User: A helical tyrosine in the STAS/SEC14 domain-containing protein from unclassified Colwellia faces both chains of this antibody Fv. What surrounds it?

Target: MIQKFASHGQCQLTLDNNIIIIDAEGPWNVEFFKQMHANLQQVVLENFININYGIIVILKGETLATQEGLDYHLYKVKHGTAKAIAINMIHSSFALTTQLEFEAVYKKAGIKNKFFSDTPTAKQWLEKELVSL

Starting Fv: VH: QITLKESGPTLVKPTQTLTLTCTFSGFSLDYKGSRLSWIRQPPGKALEWLASIDDKDEKYYNPSLKSRLTVTKDTSKNQVVLTMTNMDPVDTATYYCARELFNAMYYWGQGTLVTVSS VL: DIQMTQSPSSLSTSVGDRVTITCRASQDVGFDFAWYQQKPGKAPKLLIYDISVLNSGVASRFSGSGSGTDFTFTISSLQPEDVATYFCQQGHSFPRTFGQGTKLEIK

Here is the predicted structure of the unmutated complex.
């Protein structure tokens, strides 16, 4: 039997100057991460191929991911081009577990990252990171 | 307006060392996730990846040629240099530099033909 | 090393025909798979990245599909300017490897 699995989870990408805001509601499987990263890469290639940019992820709902999903996410982030990533989990039902898992992913990927409880503060932090070398 | 251009000798003799320079504009090699890759193509044959250097100064070499290859960068001059030792007539090829993003070669130089002949 | 095997090695067909080229990777390459077009005397041009995403400025008659190890490149209606050699490439691991190419000609 040959079967393709549907993406689980929802996300929306919006642009705010040199910041990509990803609003994502869990839980997430690997098919979600494949689609999200394909969409993200298209946005980067259209807007930021020679400009430093940052990412805010807003993780909400049941913010759990499959291990296969996290492994794929690690791989794509490691080979990505974002200067830094800010993570806002104020609306997460699993904030502590999510922080442990995603912090480990971002550390292994070697991307500068910081966790926040609100988007305005995350944006201020990213704006400082985008100006520095 | 990203551009890349290969420069160096077009004729080398067997056993000599080839030095090629890729000069680029419109981007910085310090851009996160960016790599400068060297690829060659013998006349009428497949593309062969040789080496890459990334924004963190990590260097990647084709294992079959690793002992002969050195890649370095000078970010202040927007240049990457490839050195290949002990050239042989089978190394005759067009040599390209390319900007690699997201594990694919998005921007290519025009290439330079290097002939290895006595 | 991940080997990339293209089929056919050459193809001669008529303007307006549908063209299909396949590429097989020796192991799973995820989404790190691309197609290039190379016209004689020119550098390769990236047509398709992430298996199926058209690069900027690429005509909609070009498409890509597949997953895992088996990939297909299609030209829905061949045009005279599509005479070229086409290559697949994996970016999943180092060394980066290319297919041997498919030379496309018009009858």
């Amino acid at each position: 039997m040959i079967q393709k699995f549907a993406s689980h989870g929802q996300c929306q990408l919006t642009l705010d100057n040199n910041i990509i805001i990803i609003d994502a509601e869990g839980p997430w499987n690997v098919e979600f991460f494949k689609q999200m990263h394909a969409n993200l890469q298209q946005v980067v290639l259209e807007n930021f191929i020679n400009i430093n940019y940052g990412i805010i992820v807003i993780l909400k709902g049941e913010t759990l991911a499959t291990q296969e999903g996290l492994d794929y996410h690690l791989y794509k982030v490691k080979h990505g081009t974002a200067k830094a990533i800010a993570i806002n989990m104020i609306h997460s039902s699993f904030a502590l577990t999510t922080q442990l898992e995603f912090e480990a992913v971002y550390k292994k990927a070697g991307i500068k990252n910081k966790f926040f409880s609100d988007t305005p503060t995350a944006k201020q932090w990213l704006e400082k990171e985008l100006v520095s070398l | 307006q990203i551009t890349l251009k290969e420069s160096g000798p077009t004729l080398v003799k067997p056993t000599q060392t080839l030095t090629l320079t890729c000069t680029f504009s419109g981007f910085s090699l310090d851009y996160k996730g960016s790599r400068l890759s060297w690829i060659r193509q013998p006349p009428g044959k497949a593309l062969e990846w040789l080496a890459s250097i990334d924004d963190k100064d990590e260097k990647y070499y084709n294992p079959s040629l690793k002992s002969r290859l050195t890649v370095t960068k000078d970010t202040s001059k927007n240049q990457v240099v490839l050195t290949m030792t002990n050239m042989d007539p089978v190394d005759t090829a067009t040599y390209y530099c390319a900007r690699e993003l997201f594990n694919a070669m998005y921007y290519w130089g025009q290439g330079t033909l290097v002939t290895v002949s006595s | 090393d991940i080997q990339m095997t293209q089929s056919p090695s050459s193809l001669s067909t008529s303007v307006g025909d549908r063209v299909t080229i396949t590429c097989r990777a020796s192991q799973d390459v995820g989404f790190d798979f691309a197609w290039y077009q190379q016209k004689p005397g020119k550098a390769p041009k990236l047509l398709i990245y992430d298996i199926s995403v058209l690069n900027s400025g690429v005509a909609s008659r070009f498409s890509g599909s597949g997953s895992g190890t088996d990939f297909t490149f299609t030209i829905s209606s061949l045009q005279p300017e599509d005479v070229a050699t086409y290559f697949c490439q994996q970016g999943h691991s180092f060394p980066r490897t290319f297919g041997q190419g498919t030379k496309l000609e018009i009858k």

Reply: Every structure and binding outcome here comes from computational modelling, not measurement. Numbering is sequential along each chain; H: and L: mark the heavy and light chains, and target residues have no prefix.

That tyrosine, Y75, hydrogen-bonds with H:N103 and L:D32. H:F102 rests against Q41, V44, L45 and T81, while H:Y31 lies among loop residues I49, N50 and T81. Each trial is compared with the template, the best design so far.

User: What does L:D50P do in CDR-L2?

Reply: L:D50P is predicted to be harmless, with no gain, so the template stays. The aspartate only grazes A38, Q41 and K76, so there is probably little to lose in this pose. Proline brushes Q41, and L:Y49 stops packing there.

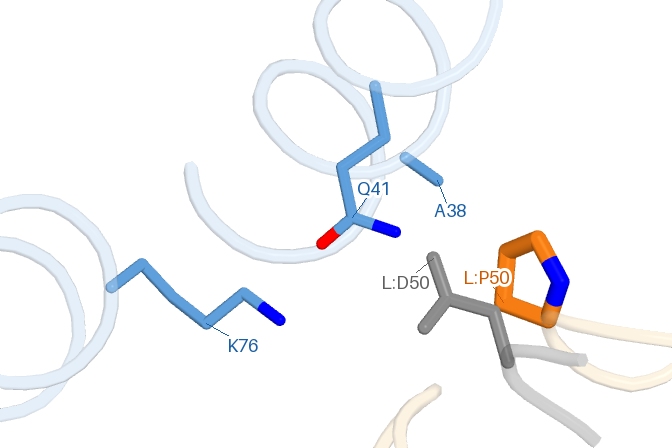
L:D50P is shown with the old side chain gray, the new one orange, and target A38, Q41 and K76 blue. Here and below, any dashes link polar atoms that lie close in one sampled model; the text goes by what most predictions agree on, which may be fewer bonds.

User: And H:G33N, in CDR-H1?

Reply: H:G33N is predicted to boost binding and enters the template. Glycine scarcely reaches G80 and T81, whereas asparagine hydrogen-bonds to the backbone of K78 and G80. Its short amide seems to suit the exposed backbone where a helix ends, although H:N103 loses its bond to Y75.

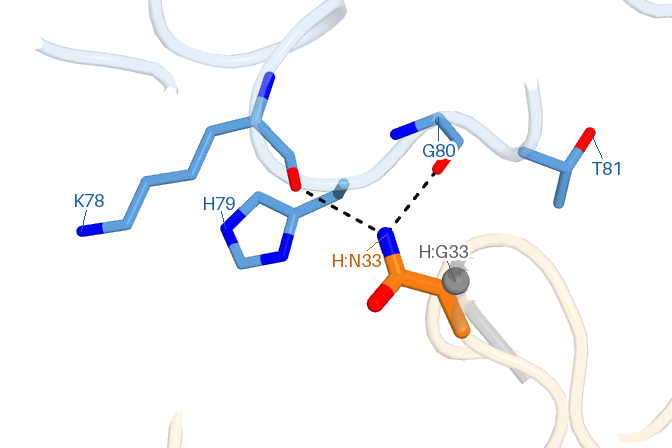
H:G33N is shown beside K78, H79, G80 and T81.

User: What about L:F94G?

Reply: Predicted binding is essentially unchanged, and L:F94G is not kept. Neither residue at this CDR-L3 position makes lasting contact with the target.

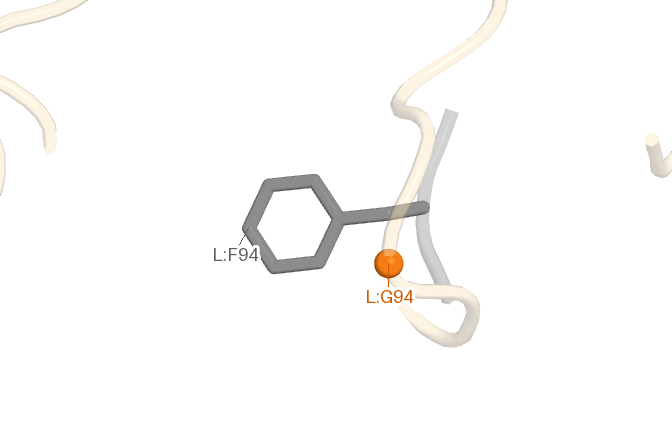
L:F94G is shown with no target residue close enough to draw.

User: How does H:N33Q fare?

Reply: H:N33Q is far inferior by the score, so asparagine stays. The variant has no reliable pose from which to read contacts. Glutamine's extra methylene may misplace the amide that bonds to the K78 and G80 backbone.

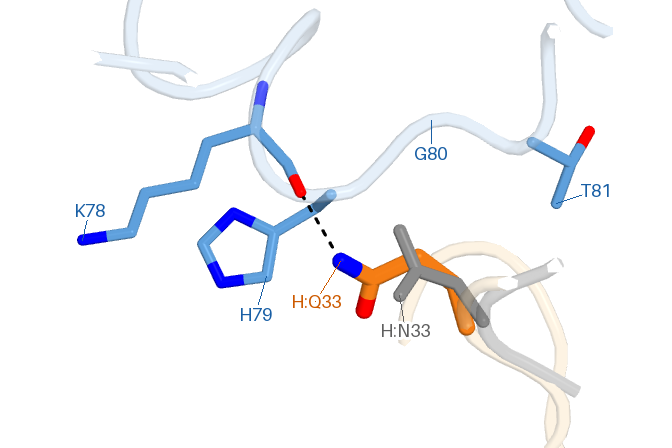
H:N33Q appears with K78, H79, G80 and T81.

User: What if H:Y31N and L:D32E come together?

Reply: Predicted binding is weaker, and neither replacement is kept. H:Y31 packs along F48, I49, N50 and T81, hydrogen-bonding to T81 and the F48 backbone; asparagine offers only a bond to N50. In CDR-L1, L:E32 still touches Y75 but lacks the aspartate's hydrogen bond. The pose shifts too, and the blame cannot be divided.

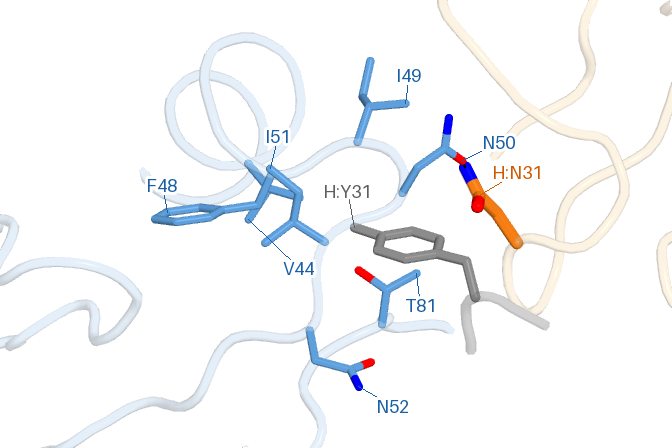
H:Y31N is shown among F48, I49, N50 and T81.

User: What comes of H:K32T?

Reply: H:K32T is predicted to be neutral, leaving the template as it is. This CDR-H1 residue stays against T81 and trades a hydrogen bond to the A82 backbone for packing there, apparently an even exchange.

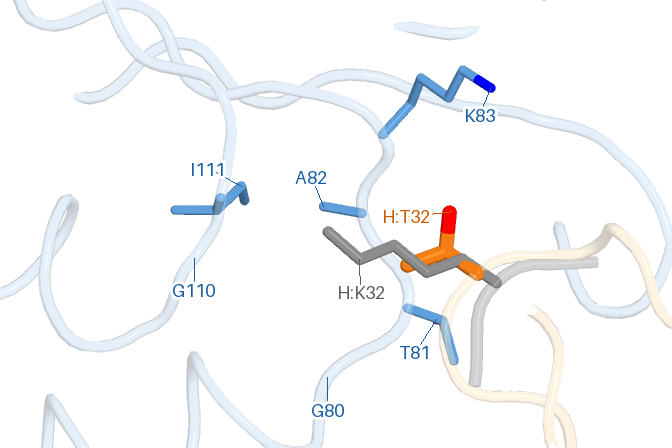
H:K32T is drawn near G80, T81 and A82.

User: And the trial pairing H:Y31W with L:F31W?

Reply: The pair is predicted to diminish binding and is set aside. H:W31 still meets I49 and T81 but lacks tyrosine's hydrogen bonds. In CDR-L1, phenylalanine's contacts with K34 and Y72 give way to tryptophan's with D71, Y72 and Y75. The missing hydroxyl may matter, though neither replacement is tested alone.

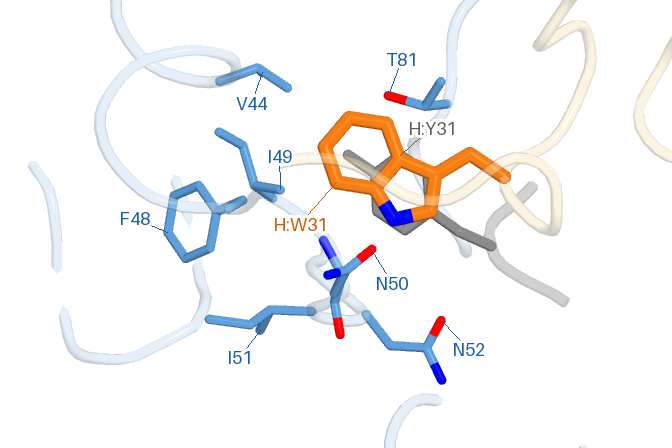
H:Y31W appears beside F48, I49, N50 and T81.

User: What does H:N33K do?

Reply: H:N33K is predicted to be very harmful and is dropped. Lysine keeps the backbone bonds to K78 and G80 and adds packing against H79, so its own contacts do not explain the result. Elsewhere, H:R99 loses its bond to the I49 backbone and H:F102 leaves L45. As with glutamine, a longer side chain may be hard to accommodate.

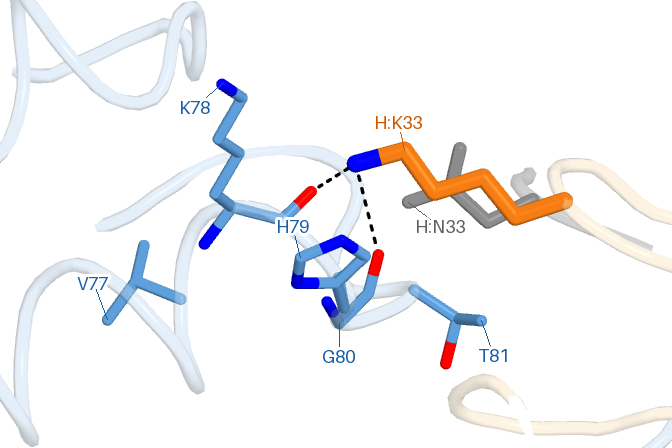
H:N33K is shown with K78, H79 and G80.

User: How about H:Y31A?

Reply: Predicted binding is much weaker with H:Y31A, so tyrosine remains. No dependable pose emerges. Alanine has neither the ring nor the hydroxyl that link the F48 to N50 stretch with T81, which suggests that tyrosine is an anchor. Both paired trials that remove it fit this reading.

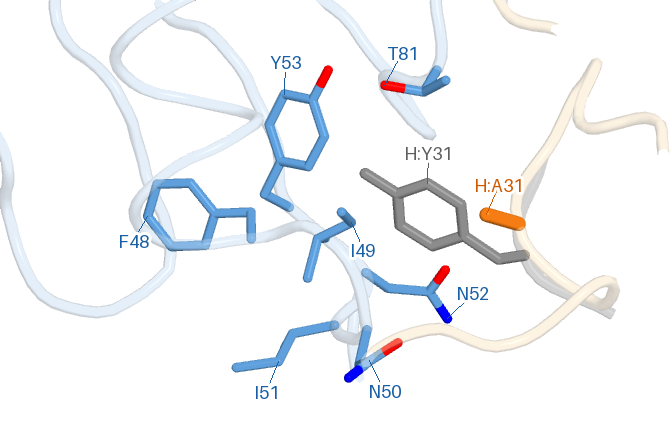
H:Y31A is drawn among F48, I49, N50 and T81.

User: What happens with H:A104L plus L:D32A?

Reply: Together they are predicted to boost binding greatly, and both join the template. In CDR-H3, H:L104 just reaches Y75, where alanine has no stable contact. L:A32 gives up aspartate's hydrogen bond to Y75 but stays against it. A less polar setting may suit that ring, though neither replacement can be credited alone. Meanwhile, H:Y31 moves from F48 and I49 toward N52 and the N50 backbone, and H:N33 gains a bond to the H79 backbone.

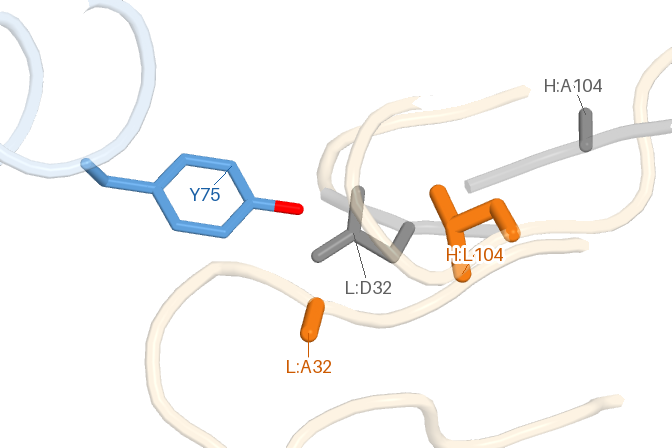
L:D32A and H:A104L are shown with Y75.

User: And L:D50W?

Reply: L:D50W is predicted to diminish binding sharply and is not kept. In this template, the aspartate hydrogen-bonds to Y72 and Y75, forms a salt bridge with K76 and bonds to K34 through its backbone. Tryptophan gives no trustworthy pose, perhaps because it adds bulk and removes the charge. The tolerated proline belongs to the starting design, where this position is hardly engaged.

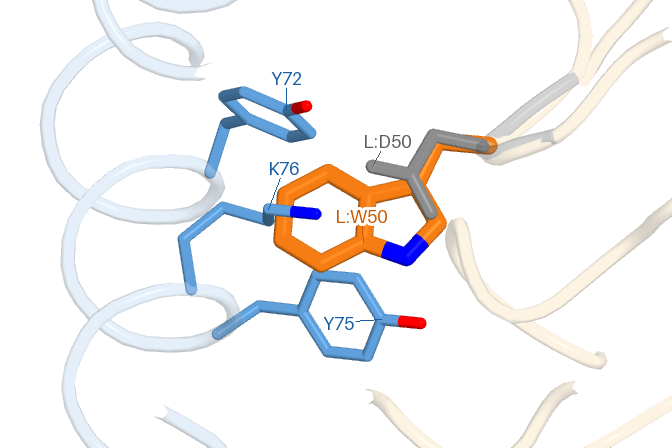
L:D50W, laid onto the earlier design's pose, appears with Y72, Y75 and K76.

User: What does H:Y106L do in CDR-H3?

Reply: H:Y106L is superior by the score and becomes the template. Tyrosine leans on polar Q41, whereas leucine meets L45, plausibly a better hydrophobic match. H:Y31 also regains its bond to the F48 backbone and its packing against I49 and T81, while leaving I51 and N52.

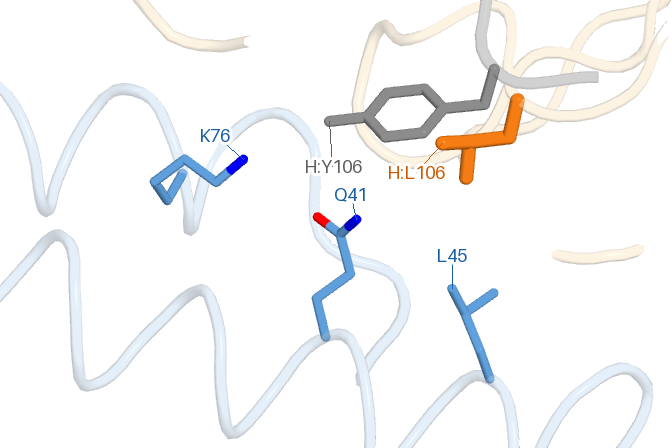
H:Y106L is shown near Q41, L45 and K76.

User: How does L:F31D compare?

Reply: With L:F31D, predicted binding is far weaker, so phenylalanine stays. Its ring spreads across D71, Y72 and Y75, while aspartate touches only Y72, albeit with a hydrogen bond. Lost packing is a likely cost, and a negative charge near D71 may add to it.

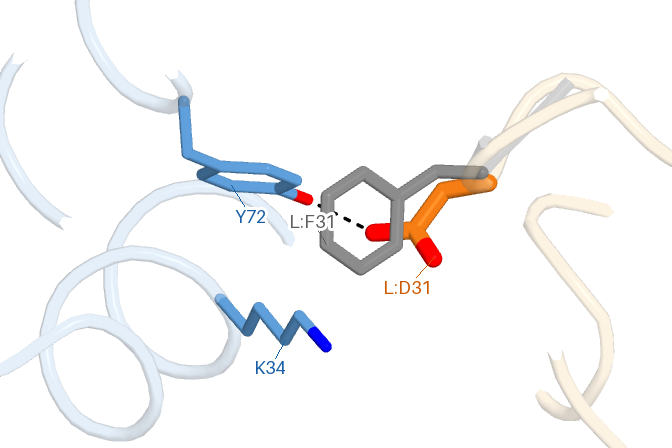
L:F31D is drawn with K34 and Y72, the old binder laid onto the new pose.

User: What about H:K32L with L:S56N?

Reply: The pair is predicted to be harmless but no better, and is not adopted. H:L32 keeps contact with T81 without lysine's bond to the A82 backbone, which again looks dispensable. In CDR-L2, serine and asparagine alike only skim Q42.

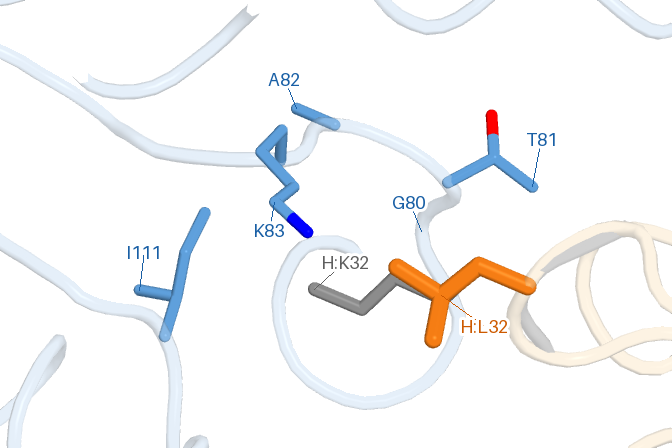
H:K32L appears beside G80, T81 and A82.

User: Which design ranks highest overall?

Reply: The one carrying H:G33N, H:A104L, H:Y106L and L:D32A. Its predicted binding is far stronger than the starting design's, and its interface is modelled with confidence.

Final Fv: VH: QITLKESGPTLVKPTQTLTLTCTFSGFSLDYKNSRLSWIRQPPGKALEWLASIDDKDEKYYNPSLKSRLTVTKDTSKNQVVLTMTNMDPVDTATYYCARELFNLMLYWGQGTLVTVSS VL: DIQMTQSPSSLSTSVGDRVTITCRASQDVGFAFAWYQQKPGKAPKLLIYDISVLNSGVASRFSGSGSGTDFTFTISSLQPEDVATYFCQQGHSFPRTFGQGTKLEIK

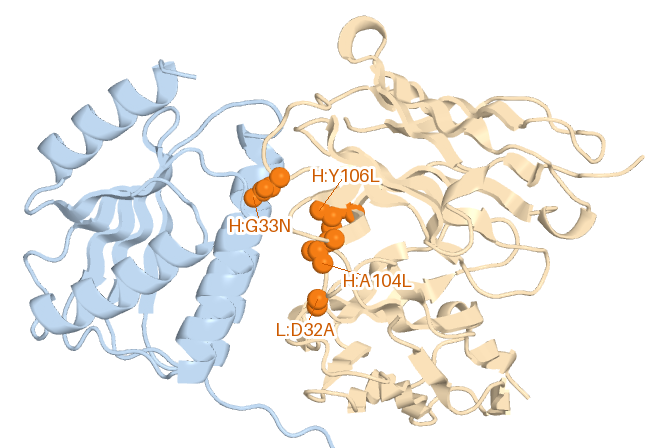
The whole complex shows the target pale blue and the binder pale orange, with side chains that differ from the start as orange spheres.

User: What does this target want from a binder?

Reply: Along the target's loops, the predictions favor H:Y31, with both ring and hydroxyl, and the short amide of H:N33 against the K78 and G80 backbone. On the helices, they favor hydrophobic side chains: H:L106 joining the unvaried H:F102 at L45, L:F31 across D71, Y72 and Y75, and H:L104 with L:A32, as a pair, near Y75. In that setting, they also favor acidic L:D50 beside Y72 and K76.

They disfavor glutamine or lysine in place of H:N33, removing H:Y31, aspartate in place of L:F31, and tryptophan in place of L:D50. H:K32, L:S56 and L:F94 tolerate the replacements tried, with no predicted gain.